Client: How does a binder grip a helix where greasy side chains sit among lysines and glutamates? My target is a PAS domain-containing protein from Methanosarcina siciliae.

Target: MVDYTQLFNNDYAVMLLIDPESLYIINANNAASNYYGWSCEELRQKKISQIDILSEIKMKAKLSEAKKGIKHHFTFKHQLRNHEIHDVEICAIPINTEEKTLLCFIVRDITETKKVEEESLLIDEYAEKDLVCI

Starting minibinder, 67 residues: SAEELYRFFMSMDVPEEDKELVQREYEEMLRRVEELERSGDYERARREREEFYDDLQELIDALAPLQ

This is the structural model for those sequences.
């Protein structure tokens, strides 16, 4: 039997669990702590809108679309603890509980990928599409 | 206008938390616009109102119930 708790608590993929109603980060894994520069406890005290550069209204709209399952892939800009702004690609997965729907963000830093794509005439759409879509 | 759309949103049957969020953002936008207009930057003030309008319209569309 697969232990899905181990999937979230991995050290490789940056994952956040977010409440789309309050915008708060409900949980973060170790990979997220390493990536953003805040501890998991510190991340749980933040709203995703405090990391993303979009307005809170626009962030709320995007998360509402993800909650409804209308859109699962987003490109955002996230500010890390060191104040650097990185381009990120998000796969947002609705997690339905008895009380509410939460969102699991799988976060991929695409800053270097965007540089390579801008410098290259060829795009490996199949490989990137498979890696981004879980 | 931004004010008309704001009043429409506040009349909607949406969670109070969403109304509080939008109200805070609207008041902040008004303060920024006032500062820009006082300094004579009317084009920037116009863009601030337009950005708020577009963001709020997107939220309304995202929250709208089925017809």
């Amino acid at each position: 039997m697969v232990d899905y708790t181990q999937l979230f608590n991995n050290d490789y993929a940056v994952m956040l669990l977010i409440d789309p109603e309050s915008l708060y980060i409900i949980n973060a894994n170790n990979a997220a702590s390493n990536y953003y520069g805040w501890s998991c406890e510190e991340l749980r005290q933040k709203k995703i809108s405090q990391i993303d550069i979009l307005s809170e209204i626009k962030m709320k709209a995007k998360l509402s679309e993800a909650k409804k399952g209308i859109k699962h892939h987003f490109t955002f800009k996230h500010q890390l603890r060191n104040h650097e702004i990185h381009d990120v690609e998000i796969c947002a997965i609705p997690i339905n509980t008895e009380e509410k729907t939460l969102l699991c963000f799988i976060v991929r830093d695409i800053t270097e990928t965007k540089k390579v794509e801008e410098e290259s005439l060829l795009i490996d759409e199949y490989a990137e599409k498979d890696l981004v879509c879980i | 206008s931004a004010e008309e759309l704001y009043r429409f949103f506040m009349s909607m049957d949406v969670p109070e938390e969403d109304k509080e969020l939008v109200q805070r953002e609207y008041e902040e936008m008004l303060r920024r616009v006032e500062e820009l207009e006082r300094s004579g930057d009317y084009e920037r003030a116009r863009r601030e109102r337009e950005e708020f309008y577009d963001d709020l319209q997107e939220l309304i569309d995202a929250l709208a119930p089925l017809q």

Consultant: It has to cover the nonpolar patch while accommodating the charges. Here the binder's second and third helices meet the target's Ile57 and Ala61, flanked by Glu56, Lys58, Lys60, Lys62 and Glu65. All structures and outcomes here are computed, not measured.

Client: Tell me whether Glu17 to Asn, Glu25 to Tyr and Phe52 to Leu affect binding. Glu17 grazes the target's Glu21; the other two rest on its Ile57, with Glu25 also near its Glu56.

Consultant: They seem to: predicted binding weakens sharply, leaving no reliable pose. Disturbed packing around Ile57 may be responsible, but no single edit can be blamed.

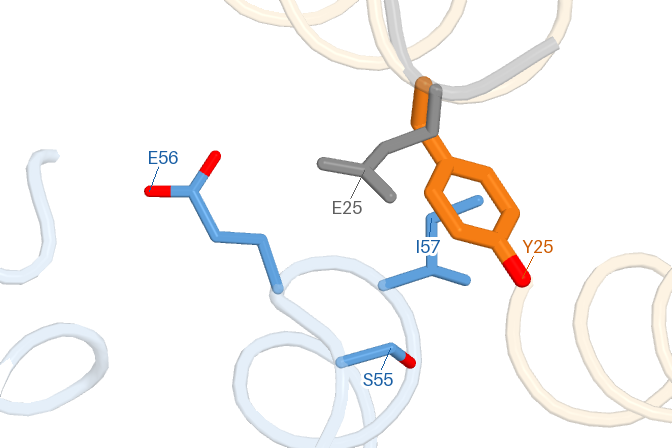
Glu25 to Tyr, overlaid on the earlier pose near target Glu56 and Ile57, with the old side chain gray, the new orange and target residues blue. The close-ups each come from a single predicted structure, whose polar contacts are dashed; the description keeps to bonds found in a majority of the models.

Client: Would Asp55 to Asn, Glu58 to Asp and Leu59 to Gln be considered affinity-maturing? Both acids pair with the target's Lys58, Glu58 also with Lys62, and Leu59 covers its Ile57, Lys60 and Ala61.

Consultant: No, predicted affinity erodes badly, and the placement becomes uncertain. Removing a charge, shortening an acid and making a greasy contact polar could each contribute.

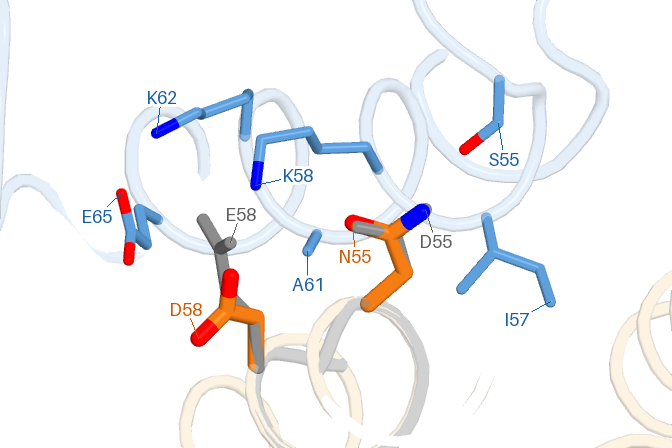
Glu58 to Asp and Asp55 to Asn, overlaid on the earlier pose near target Lys58 and Lys62.

Client: Is binding enhanced by Leu56 to Met, Glu58 to Ile and Ala62 to Arg? Leu56 brushes the target's Ile57, Glu58 bridges its two lysines, and Ala62 meets its Ala61 and Lys68.

Consultant: No, it is greatly diminished in the model, with no dependable pose. Isoleucine cannot form salt bridges, and arginine may be repelled by nearby lysines.

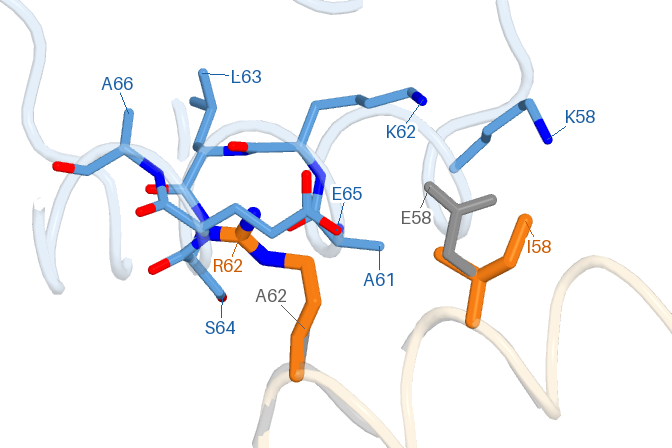
Glu58 to Ile and Ala62 to Arg, overlaid on the earlier pose near target Lys58, Ala61 and Lys62.

Client: Leu21 to Ile with Leu59 to Ala: good idea or bad? Both leucines touch the target's Ile57, and Leu21 also its Glu56.

Consultant: Bad idea; predicted binding drops steeply, and no convincing pose emerges. Alanine probably leaves a gap, while isoleucine's earlier branch may fit poorly.

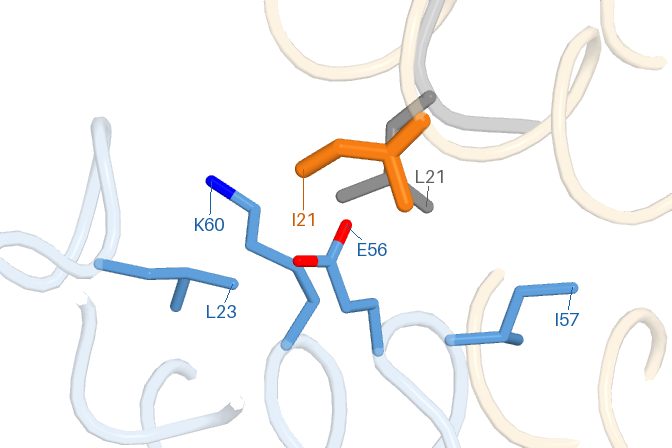
Leu21 to Ile near target Glu56, Ile57 and Lys60.

Client: Tell me whether Leu21 to Met alone, at that Glu56 and Ile57 contact, affects binding.

Consultant: It seems to: predicted binding improves. Methionine keeps both contacts and adds the target's Lys60, probably because its flexible chain reaches farther. This mutant becomes the parent sequence.

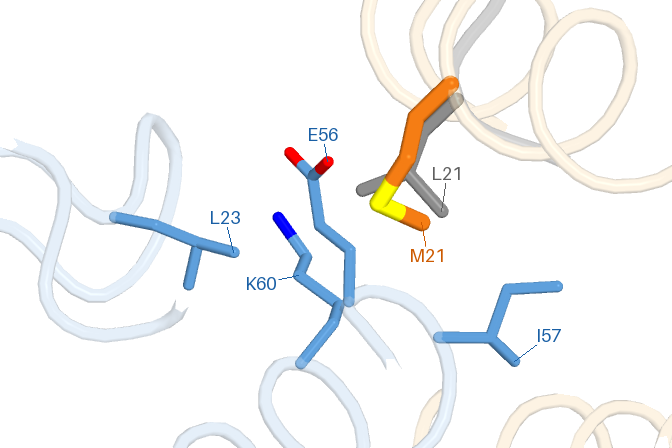
Leu21 to Met near target Glu56, Ile57 and Lys60.

Client: Would Glu17 to Arg with Gln67 to Asn mature affinity? Neither holds a steady target contact.

Consultant: Yes, affinity is predicted to mature, and both carry forward. Arg17 lies against the target's Glu21 and Ser22, hydrogen bonding to the Glu21 backbone; Asn67 stays free. Replacing an acid near Glu21 might help, but the edits aren't separated.

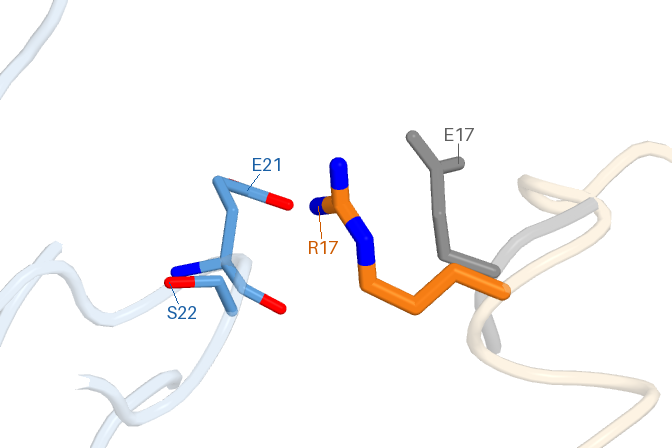
Glu17 to Arg near target Glu21 and Ser22.

Client: Is binding enhanced by Glu43 to Ala with Pro65 to Ile? Neither consistently touches the target.

Consultant: No, the prediction has it diminished. Ile65, in the binder's tail, reaches the target's Ile70, and Ala43 touches nothing. The binder's Ala64 loses its backbone hydrogen bond to the target's Lys68, perhaps because the tail shifts.

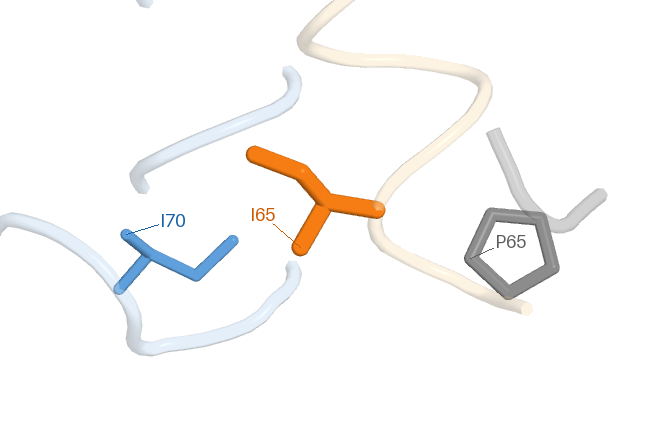
Pro65 to Ile near target Ile70, with the old binder overlaid on the new pose.

Client: Asp55 to Thr with Glu58 to Tyr: good or bad? Both form lysine salt bridges, and Asp55 hydrogen bonds to the target's Ser55.

Consultant: Bad; expected binding drops. Thr55 still touches the target's Ile57 and Lys58, Tyr58 hydrogen bonds to its Glu65, and the binder's Glu25 bonds to its Glu56 backbone. These apparently cannot replace the lost salt bridges and Ser55 bond.

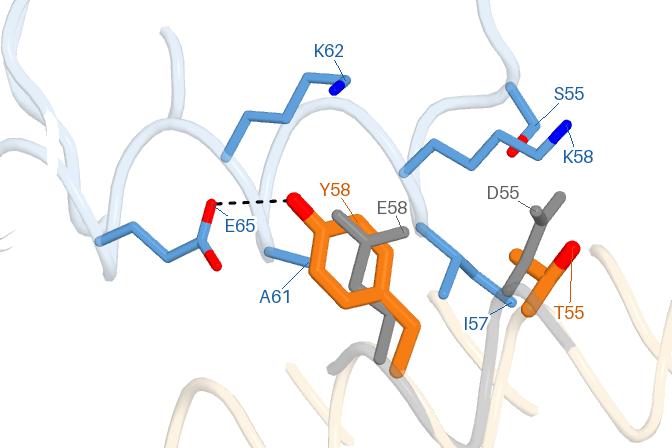
Glu58 to Tyr and Asp55 to Thr near target Ser55, Lys58, Lys62 and Glu65.

Client: Tell me whether Pro65 to Ile alone affects binding. The proline has no steady partner.

Consultant: It seems to: modelled binding weakens. Ile65 finds no lasting contact, and Ala64 again loses its bond to the target's Lys68. Proline's rigidity may position that stretch in this parent sequence.

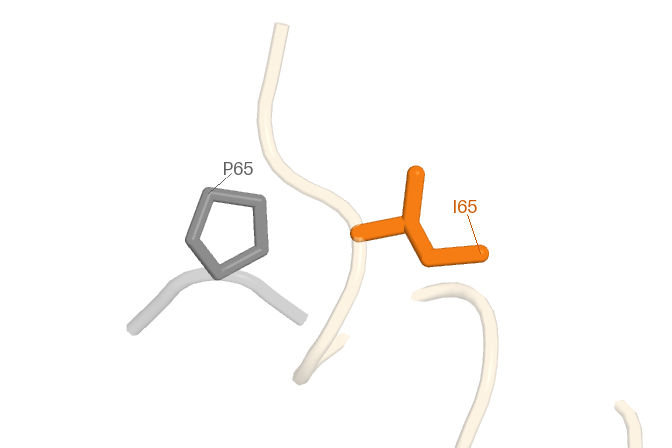
Pro65 to Ile, with the old binder overlaid on the new pose and no target residue close enough to draw.

Client: Would Leu36 to Ala, Ala62 to Val and Leu66 to Pro be affinity-maturing? Only Ala62 contacts the target, at Ala61 and Lys68.

Consultant: Yes, predicted affinity matures, so all three join the parent sequence. Val62 now lies against the target's Ser64 and Glu65 and keeps its backbone bond to Lys68, although Ala64 loses its own. Valine may fill the space better, but Ala36 and Pro66, neither in contact, could act indirectly.

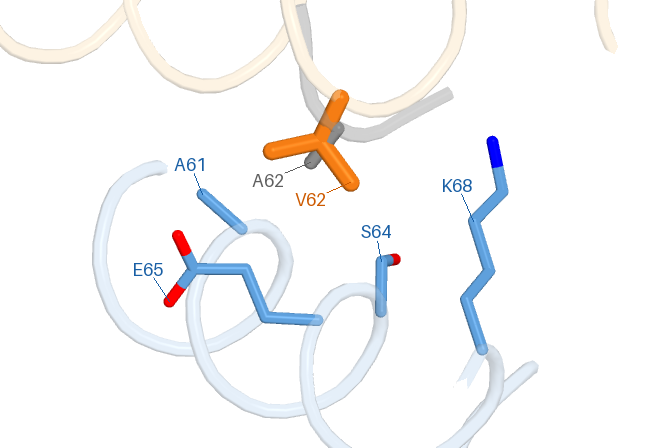
Ala62 to Val near target Ala61, Ser64, Glu65 and Lys68.

Client: Is binding enhanced by Leu59 to Val? The leucine spans the target's Ile57, Lys60 and Ala61.

Consultant: No, it is predicted to be greatly diminished. Valine keeps Ile57 and Ala61 but loses Lys60, suggesting it is too short to cover the patch.

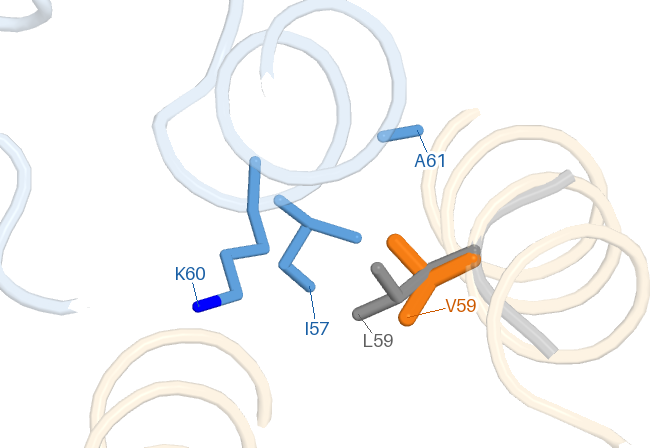
Leu59 to Val near target Ile57, Lys60 and Ala61.

Client: Asp55 to Gly, Leu59 to Trp and Leu63 to Asp: good or bad? The first two hold the contacts described; Leu63 skims the target's Ser64 and Lys68.

Consultant: Bad; computed binding plunges. Asp63 bonds to Ser64 and Lys68, and the binder's Glu25 and Leu56 gain contacts. However, Gly55 hardly reaches the target, Trp59 misses Ile57, and Glu58 loses its bridge to Lys58. The central losses probably outweigh the gains.

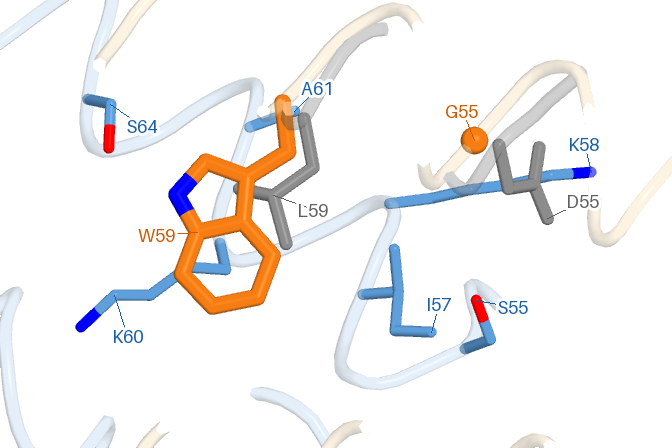
Leu59 to Trp and Asp55 to Gly near target Ile57, Lys58, Lys60 and Ala61.

Client: Tell me whether Pro65 to Ile affects binding in the present parent sequence, where the proline still lacks a steady contact.

Consultant: It seems to: predicted binding improves, and the edit is kept. Ile65 rests on the target's Ile70, and both it and Leu63 gain backbone hydrogen bonds to the target's Lys68. Plausibly Val62 and Pro66 reposition the tail, and the Ala64 bond is no longer there to lose.

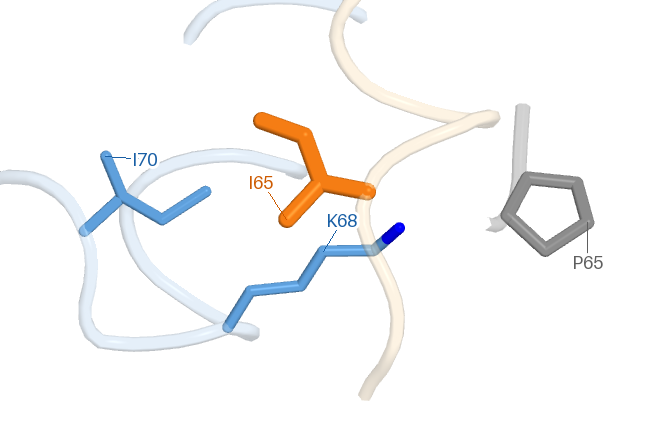
Pro65 to Ile near target Lys68 and Ile70, with the old binder overlaid on the new pose.

Client: Would Arg17 to Ala be affinity-maturing? The arginine now just leans on the target's Ser22.

Consultant: No, predicted affinity stays flat, so Arg17 remains. Alanine gives up that contact, which suggests it contributes little.

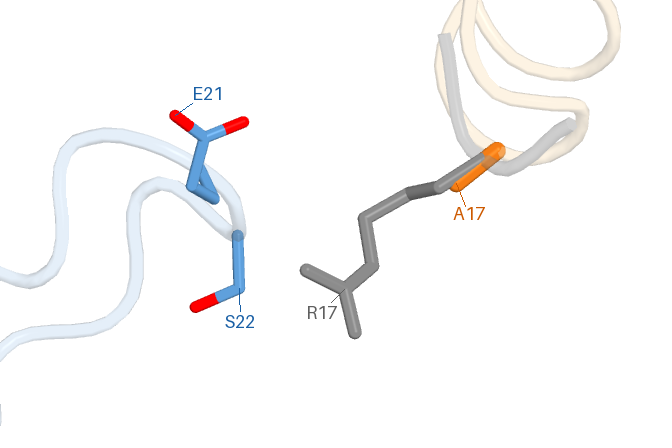
Arg17 to Ala near target Glu21 and Ser22.

Client: With the new tail, is binding enhanced by Leu59 to Val, at the target's Ile57, Lys60 and Ala61?

Consultant: No, modelled binding is again much diminished. The Lys60 contact disappears as before, and the tail apparently cannot compensate.

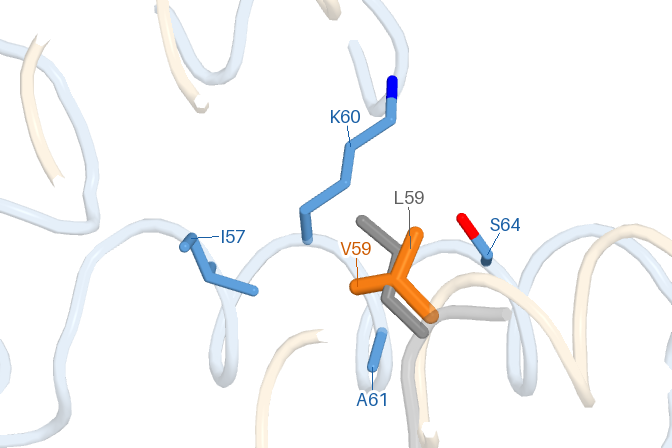
Leu59 to Val near target Ile57, Lys60, Ala61 and Ser64.

Client: Val22 to Lys: good or bad? The valine sits against the target's Ile57.

Consultant: Bad; predicted binding collapses, with no trustworthy pose. A long, charged side chain probably cannot be buried against that isoleucine.

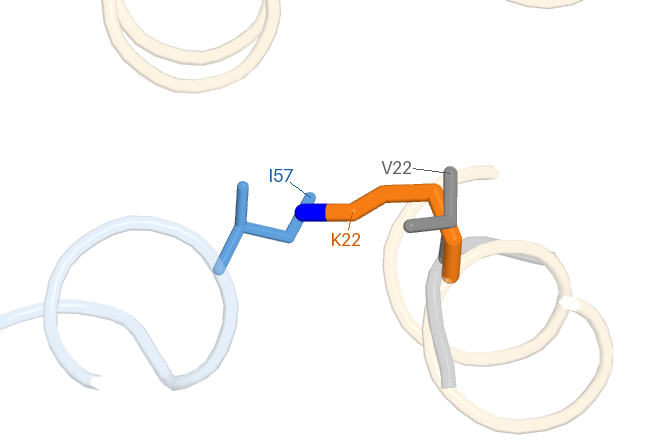
Val22 to Lys, overlaid on the earlier pose near target Ile57.

Client: Tell me whether Met21 to Ile, Leu59 to Gln and Asn67 to His affect binding. The first two both touch the target's Ile57 and Lys60; Asn67 grazes its Lys68.

Consultant: They seem to: predicted binding weakens drastically, and the pose is unresolved. Two central contacts change together, so disrupted nonpolar packing is a likely explanation.

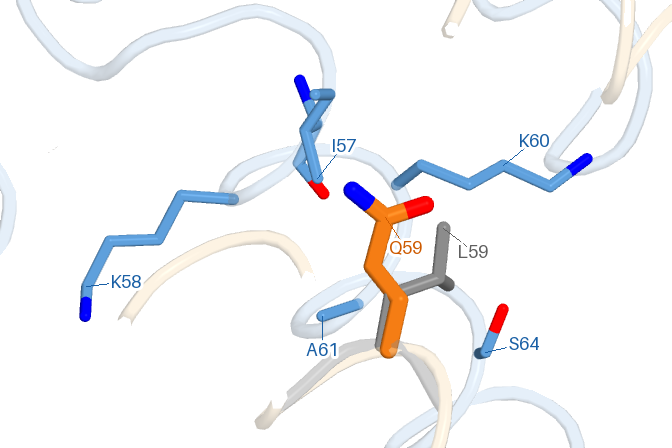
Leu59 to Gln, overlaid on the earlier pose near target Ile57, Lys60 and Ala61.

Client: Which design comes out best?

Consultant: The one carrying Arg17, Met21, Ala36, Val62, Ile65, Pro66 and Asn67. It is predicted to bind far better than the start, with a confidently modelled interface.

Final design: SAEELYRFFMSMDVPERDKEMVQREYEEMLRRVEEAERSGDYERARREREEFYDDLQELIDVLAIPN

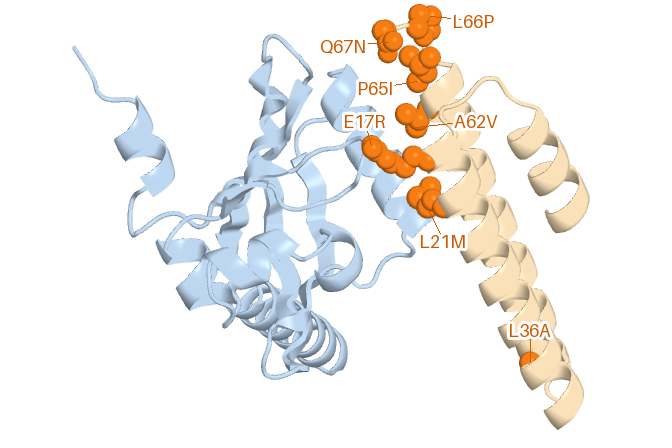
The final complex, target pale blue and binder pale orange, with side chains differing from the start as orange spheres.

Client: So what does this target want?

Consultant: The predictions favor a nonpolar cradle for its Ile57, made by the binder's Met21, Val22, Phe52 and Leu59. Methionine at 21 and leucine at 59 also reach the target's Lys60. They disfavor lysine at 22 and every replacement tried at 59, though only valine is tested alone there.

Around that core, they favor acids at binder positions 55 and 58 facing the target's Lys58 and Lys62, on evidence from combined edits. The binder's Asp18 and Arg24 pair with the target's Lys60 and Glu56, but are untested.

At the edge, position 17 tolerates arginine or alanine. Valine at 62 and backbone bonds to the target's Lys68 accompany the better designs, and isoleucine at 65 helps only once Ala36, Val62 and Pro66 are present. Avoid trading central packing or salt bridges for peripheral contacts.